The starting design is a 119-residue nanobody that sits against the loops and a neighbouring helix of its target, a TonB C-terminal domain-containing protein from Fodinibius.

Starting nanobody: QVQLQESGGGLVQAGGSLRLSCAASGTDFSNIGMGWYRQAPGKQREWVAGILSDGSTYYADFVKGRFTISRDNAKNTVFLQMNSLKPEDTAVYYCNRLFSPDYLRLTPWGKGTQVTVSS

Target: MPTRYSHIFLISFSILLLSCSTTDKTKTAPEVSRENVKVVTETKPAIIGGIDALYQQLTYPSNNSRQTSTITLEANILVNKDGTVGQVSFNKDQYSKYKEAAREAIHAVNFVPGKRNGEAVNMFITIPIQFNAQ

Modelled complex:
């Protein structure tokens, strides 16, 4: 057993531990068990071509008024395991014309589906979509 | 600093074939999905084909079996075999990541390689 000296403390860290640093210390944290934990690997759906592909499909709503501030919508998008778009919902009740434009853009882009342990699965992703002020 | 260099374009008659290459440097792309894109004069850049690190491939609908994407991870290189070329395939062709892990932009872009298909 290594003897721990608190040099009061030090330090450094030391002394224990193991590194994250600083030392608090009451006990040596036990090393996380190396028993086989079943690892679940998961990748999120993604827009092919990056966010620019979506903005290329985004049409600003026509209206008689200048938009004076940036409108940001958070779109919650179900991407099916075949890459098609399912449900689309938004974090705001307002802005119906902007939500319509965003929905059209989302349906016009291509997605890579999410995967769990190498298998494509239906999965939600949330994407912020900005309509900049004019 | 990532750099992308496309090559293999040229002038070809309709029905002909070309093989494009994309050399990537500045990072290891073996675990990164890669794609080909194209931009015709006066049009927006559009996605053509993609290949994931696990070898899965994806194609835009207009490809209709005419193009094949592949990769050589030892050479950090992505290829596009283009067969049965049509005049509407005339564009500058670019490679890049297929997507960002988040909703970020795909930057930088290379200079591309010109493909011209004469009728």
């Amino acid at each position: 057993m290594p003897t721990r000296y608190s040099h009061i403390f030090l330090i450094s860290f030391s002394i224990l531990l193991l590194s994250c640093s600083t030392t608090d210390k009451t006990k040596t944290a036990p090393e996380v068990s190396r028993e086989n934990v079943k690892v679940v690997t998961e990748t999120k759906p993604a827009i092919i071509g990056g966010i620019d592909a979506l903005y290329q499909q985004l049409t600003y709503p026509s209206n008689n008024s200048r938009q004076t501030s940036t409108i940001t919508l958070e779109a919650n998008i179900l991407v099916n395991k075949d890459g098609t778009v399912g449900q689309v919902s938004f974090n705001k009740d307002q802005y119906s014309k902007y939500k319509e434009a965003a929905r059209e853009a989302i349906h016009a882009v291509n997605f890579v589906p999410g995967k769990r342990n190498g298998e494509a699965v239906n999965m939600f992703i949330t994407i912020p979509i900005q309509f900049n002020a004019q | 600093q990532v750099q992308l260099q496309e090559s293999g374009g040229g002038l070809v008659q309709a029905g002909g074939s070309l093989r494009l290459s994309c050399a990537a440097s500045g990072t290891d792309f073996s675990n990164i999905g890669m794609g080909w894109y194209r931009q015709a004069p006066g049009k927006q850049r559009e996605w053509v084909a993609g290949i994931l690190s696990d070898g899965s491939t994806y194609y835009a609908d207009f490809v209709k079996g005419r193009f094949t994407i592949s990769r050589d991870n030892a050479k950090n290189t992505v290829f596009l075999q283009m067969n049965s070329l049509k005049p509407e395939d005339t564009a500058v062709y670019y490679c890049n990541r297929l997507f960002s892990p988040d909703y970020l932009r795909l930057t930088p872009w290379g200079k591309g390689t010109q493909v011209t298909v004469s009728s």

All structures and binding outcomes here are computed predictions, not measurements.

The binder's CDR3 lies along the target loop from A46 to G50 and reaches D52 in the helix, while CDR2 meets target V112, P113 and K115. The framework contributes too: Y37 hydrogen-bonds to the backbone of target G49, W47 rests against target I48 and N110, and Q44 touches target Q56. Every substitution below is in the binder.

## Trial 1: L106Y

Q: L106 in CDR3 lies against target G49 and G50. What does L106Y do?

A: It is predicted to impair binding severely, and no reliable pose emerges. Glycines let a partner come close to the backbone, so there may be too little room for a ring.

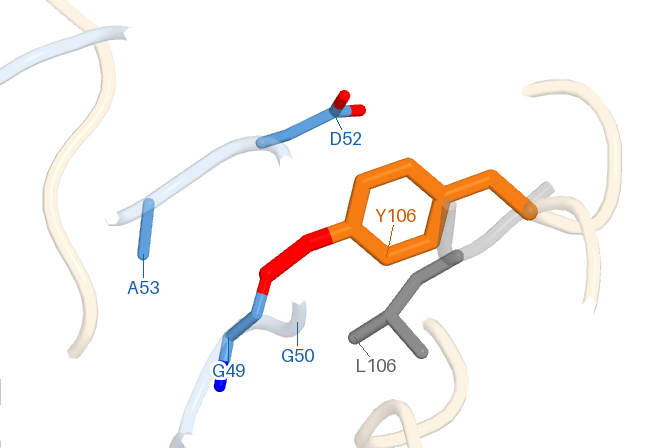
L106Y overlaid on the earlier pose, with the old side chain gray, the new one orange, and target G49, G50, D52 and A53 blue. The close-ups each come from a single predicted structure, whose polar contacts are dashed; the text goes by what most predictions agree on, which may be fewer bonds.

## Trial 2: L52F and L104G

Q: L52 in CDR2 contacts target V112, and L104 in CDR3 grazes target G50 and I51. How do L52F and L104G fare together?

A: They rank far below the start, and the binder's placement becomes uncertain. Phenylalanine could crowd V112, or glycine could loosen CDR3, but the effects cannot be separated.

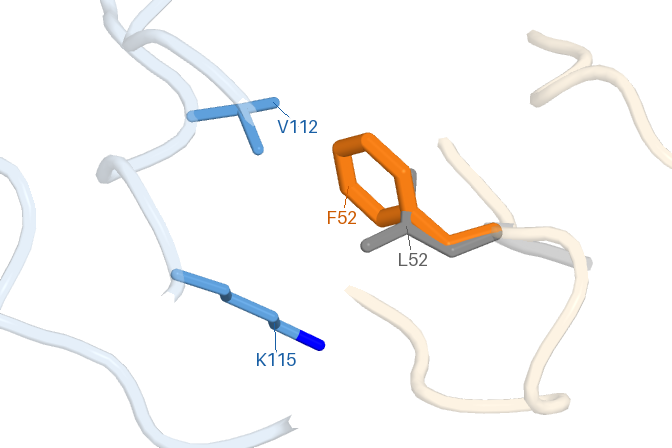
L52F overlaid on the earlier pose, beside target V112 and K115.

## Trial 3: L104T

Q: L104 makes only glancing contact with target G50 and I51. What follows from L104T?

A: A predicted gain, which makes this the running best. The pose shifts, and the backbone of T104 hydrogen-bonds to that of target I51. A smaller, polar side chain may let the main chains meet.

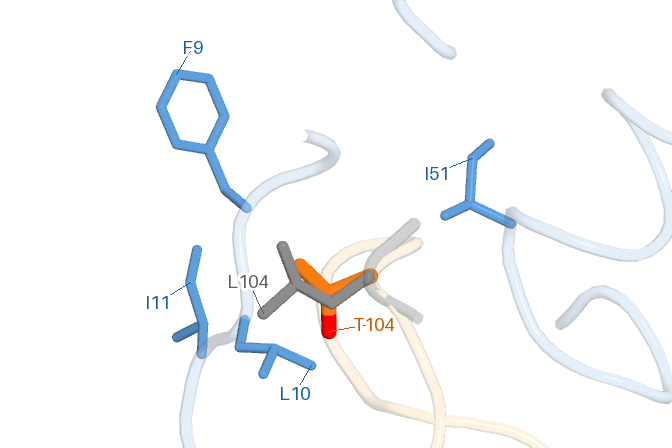
L104T, with the old binder overlaid on the new pose, near target F9, L10, I11 and I51.

## Trial 4: S100Y

Q: S100 in CDR3 has no consistent contact with the target. How does S100Y compare with the running best?

A: It ranks much lower and yields no dependable pose. No lost contact explains this, though a bulky ring might disturb the shape of CDR3.

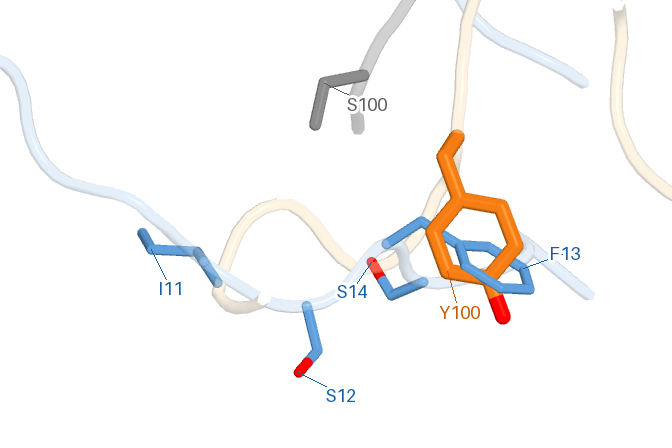
S100Y overlaid on the earlier pose, near target I11 through S14.

## Trial 5: T104A

Q: T104 bonds to target I51, backbone to backbone. What happens with T104A?

A: The predicted loss is large, with no clear docking arrangement. Alanine has the same backbone groups, so that bond alone cannot explain it. Threonine's hydroxyl may help hold the loop in position.

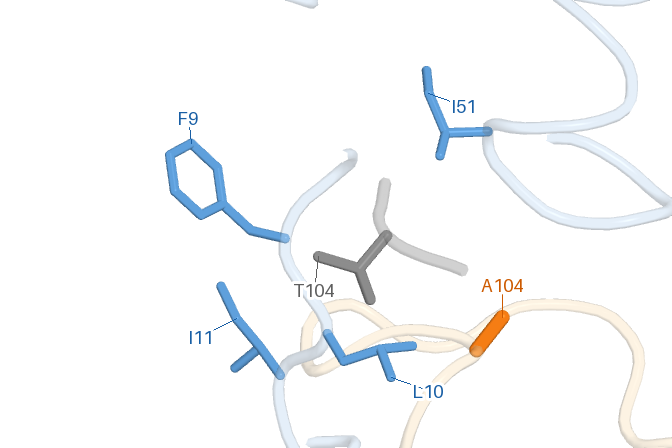
T104A overlaid on the earlier pose, near target F9, L10, I11 and I51.

## Trial 6: N31S and R105S

Q: N31 in CDR1 has no regular target partner, while R105 in CDR3 leans on target D52 and forms a salt bridge with it. What do N31S and R105S do?

A: They are predicted to improve binding, and both join the running best. S31 remains uninvolved, and S105 hydrogen-bonds to target D52. A short serine may be easier to hold in place than a flexible arginine, although neither substitution is tested alone.

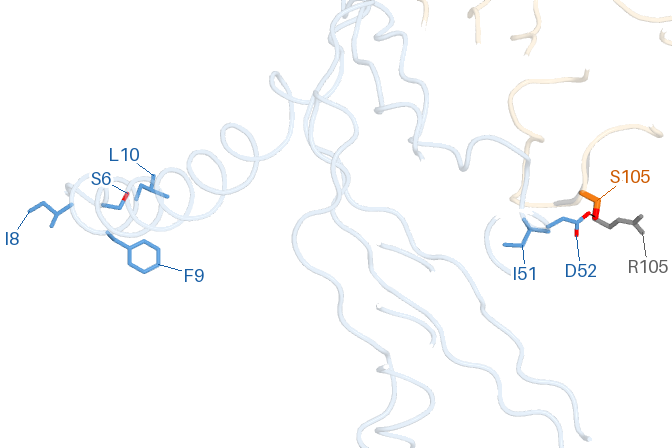
R105S with target I8, F9, L10, I51 and D52.

## Trial 7: L98W

Q: L98 in CDR3 nestles against target I48 and V112, and its backbone bonds to that of target G49. Where does L98W rank?

A: Far lower, with the binder no longer reliably placed. Tryptophan is hydrophobic too, but probably too large to fit while the backbones stay close.

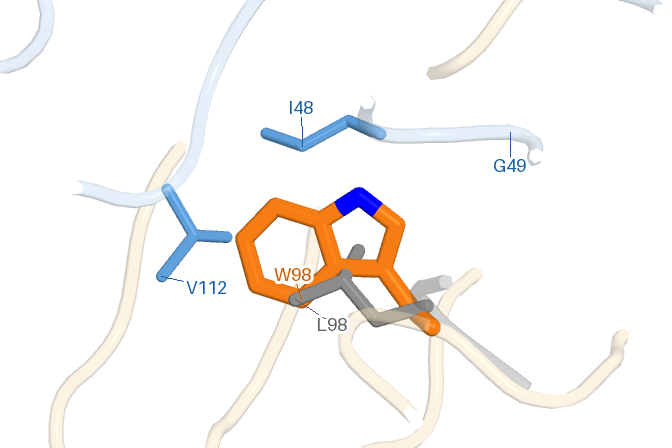
L98W overlaid on the earlier pose, beside target I48, G49 and V112.

## Trial 8: S105G and L106K

Q: S105 hydrogen-bonds to target D52, and L106 covers target G49 and G50. What is the effect of S105G with L106K?

A: The pair is predicted to impair binding greatly, leaving the pose unresolved. Glycine removes the hydroxyl, and lysine puts a charge where a nonpolar side chain lay. Either could be responsible.

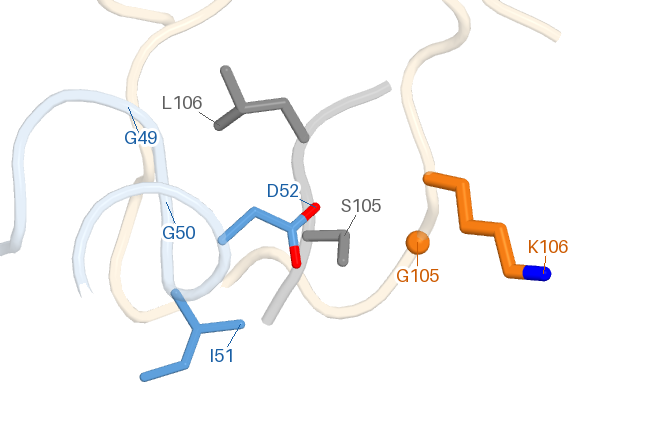
S105G and L106K overlaid on the earlier pose, along target G49 through D52.

## Trial 9: S100G and L106S

Q: S100 now brushes target G50, while L106 rests on target G49 and G50. How does the design respond to S100G and L106S?

A: It ranks much lower and lacks a trustworthy pose. Serine may be too small and polar to cover the target glycines, though extra flexibility at binder position 100 could also matter.

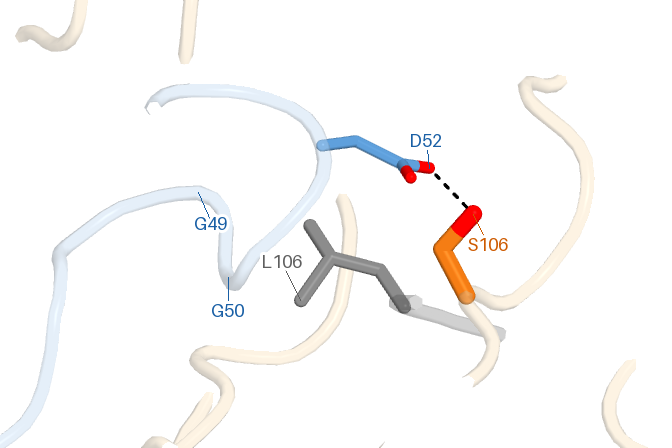
L106S with target G49, G50 and D52.

## Trial 10: L98F and T104I

Q: L98 contacts target I48, G49 and V112, and T104 pairs with the backbone of target I51. What comes of L98F and T104I?

A: A large predicted loss, without a well-defined complex. Crowding by a ring would fit trial 7, and a missing hydroxyl would fit trial 5, so neither substitution can take the blame alone.

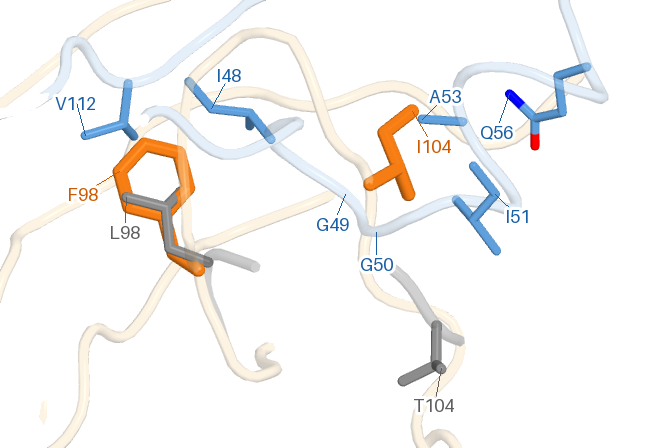
L98F and T104I overlaid on the earlier pose, near target I48 through I51 and V112.

## Trial 11: S56A and F99Y

Q: S56 in CDR2 hydrogen-bonds to target K115, and F99 in CDR3 sits against target A46 and V112. What do S56A and F99Y change?

A: The ranking is about the same, and neither is carried forward. A56 loses the bond, while Y99 keeps the ring's contacts. The bond seems dispensable and the added hydroxyl tolerated, unless their effects cancel.

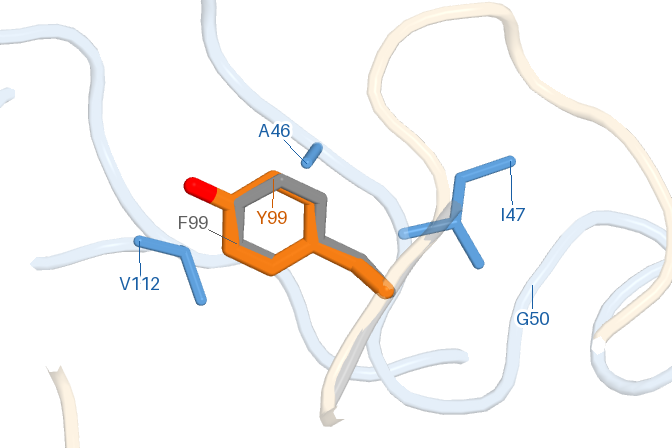
F99Y with target A46, I47, G50 and V112.

## Trial 12: S56Y and Y103R

Q: S56 bonds to target K115. Y103 in CDR3 hydrogen-bonds to the backbone of target P45 and lies against target I47, I125 and I127. How do S56Y and Y103R fare?

A: They rank far lower, and no convincing pose is found. Charged arginine seems a poor match for the isoleucines, but added bulk at binder position 56 might contribute.

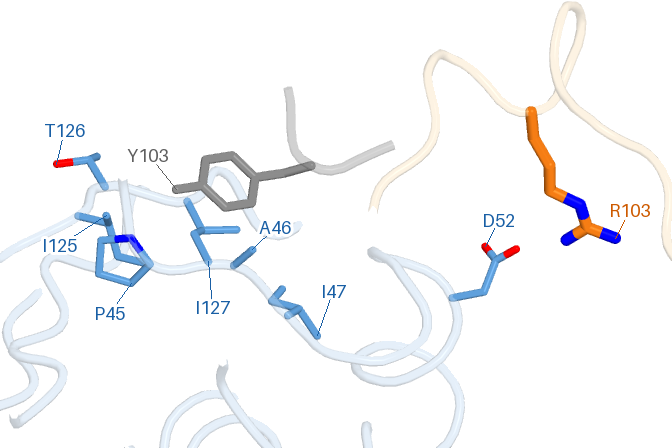
Y103R overlaid on the earlier pose, near target P45, I47, D52, I125 and I127.

## Trial 13: Y103R

Q: Y103 has those same contacts with target P45 and the isoleucines. What does Y103R do alone?

A: It is predicted to impair binding sharply, again with uncertain placement. This substitution is therefore enough without S56Y. Tyrosine probably suits the site by offering both a ring to the hydrophobic patch and a hydrogen bond to the nearby backbone.

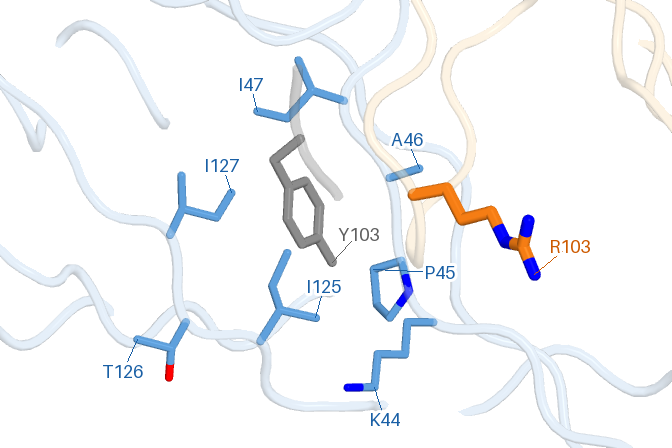
Y103R overlaid on the earlier pose, near target K44 through I47 and I125 through I127.

## Trial 14: T104S

Q: T104 meets target I51 through a main-chain hydrogen bond. Where does T104S rank?

A: Roughly level, so the running best keeps threonine. S104 preserves the bond. Set beside the alanine result, this suggests that the hydroxyl matters more than threonine's methyl group, though the contacts do not show why.

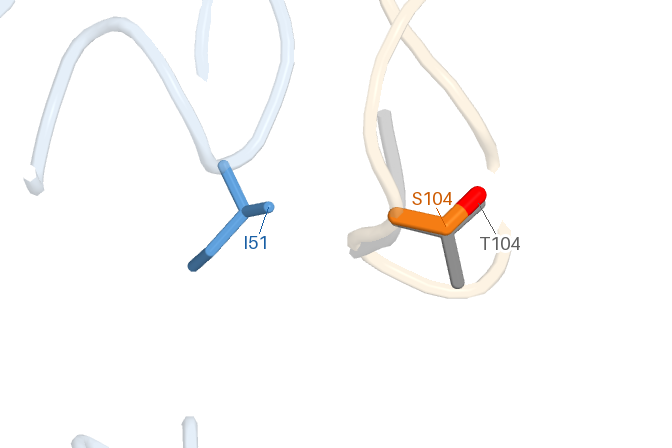
T104S with target I51.

## Trial 15: I32K and Y58M

Q: I32 in CDR1 makes no lasting target contact, and Y58 in CDR2 rests on target P113. What results from I32K and Y58M?

A: The design ranks higher and becomes the running best. K32 has no steady partner either, M58 contacts target I48 and V112, and binder S56 loses its bond to target K115. Flexible methionine may fit this hydrophobic patch better than a rigid ring, but an indirect effect of K32 cannot be excluded.

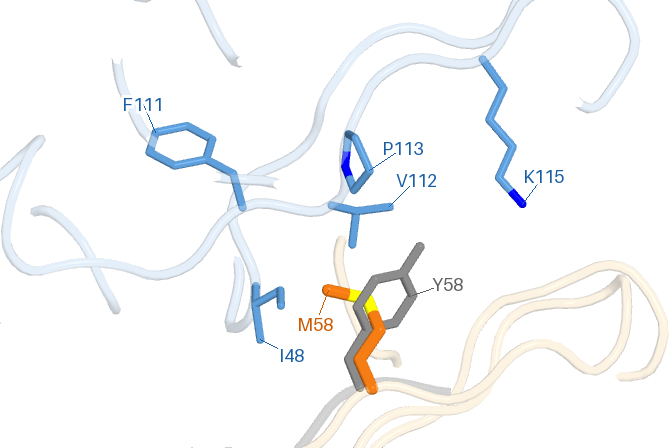
Y58M with target I48, F111, V112, P113 and K115.

## Trial 16: L98I

Q: L98 still touches target I48 and V112 and bonds to the backbone of target G49. What happens with L98I?

A: The predicted loss is large, even though I98 keeps those contacts. Elsewhere, binder Y103 trades target I47 for I51, the backbone of binder R45 loses a hydrogen bond to target Q56, and binder S56 regains its bond to target K115. The contacts give no clear explanation. Isoleucine branches nearer the backbone, which may nudge the whole fit.

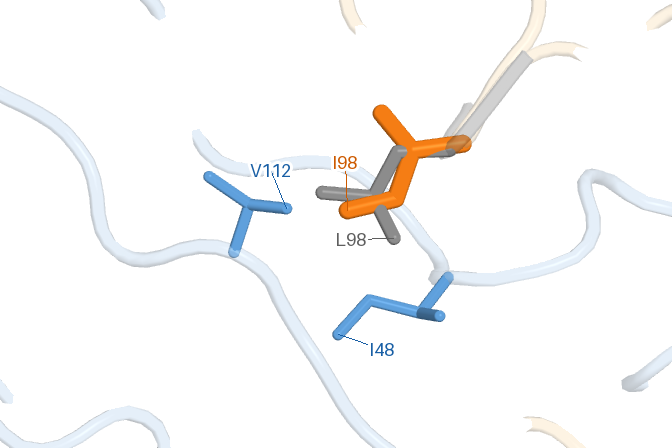
L98I with target I48 and V112.

## Trial 17: M58W and T104Y

Q: M58 lies against target I48 and V112, and T104 bonds to the backbone of target I51. How do M58W and T104Y compare with the running best?

A: They rank far lower. W58 rests on target P113 instead, and Y104 only skims target G50 and I51, without the backbone bond. Binder Y103 also loses its bond to target P45 and its contact with target I47. Bulk at position 104 may displace CDR3, but the ring at 58 could share responsibility.

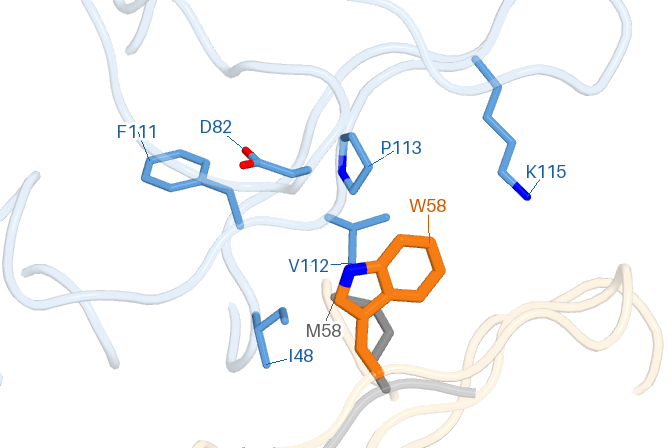
M58W with target I48, F111, V112, P113 and K115.

## The resulting design

The overall best comes from trial 15 and carries N31S, I32K, Y58M, L104T and R105S. It ranks far higher than the start, and its interface is predicted with confidence.

Final nanobody: QVQLQESGGGLVQAGGSLRLSCAASGTDFSSKGMGWYRQAPGKQREWVAGILSDGSTMYADFVKGRFTISRDNAKNTVFLQMNSLKPEDTAVYYCNRLFSPDYTSLTPWGKGTQVTVSS

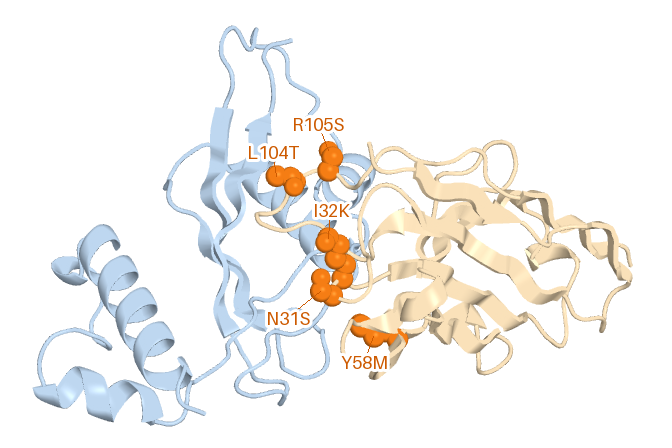
The whole final complex, with the target pale blue, the binder pale orange, and side chains that differ from the start as orange spheres.

## What this target wants

The predictions favor a binder that covers target I48 and V112 with hydrophobic side chains while pairing its CDR3 backbone with target G49 and I51. Binder W47, L52, M58, L98 and F99 supply that cover. Leucine is preferred at 98, even over its isomer. Methionine at 58 is favored and tyrosine at 99 appears tolerated, though both readings come from paired substitutions.

Further along CDR3, the predictions favor tyrosine at 103 for target P45, I47, I125 and I127, a small hydroxyl-bearing residue at 104, and leucine at 106 over the target glycines. Serine at 105 appears sufficient for target D52, with no salt bridge needed. Binder Y37, Q44, R45 and D54 add polar contacts with target G49, Q56, Q57 and K115, but their importance is untested.

The substitutions to avoid, by these predictions, are tryptophan or isoleucine at 98, tyrosine at 100 or 106, arginine at 103 and alanine at 104. Glycines in CDR3, bulky residues at 104 and lysine or serine at 106 also call for caution, although their large predicted losses all come in combination with other substitutions.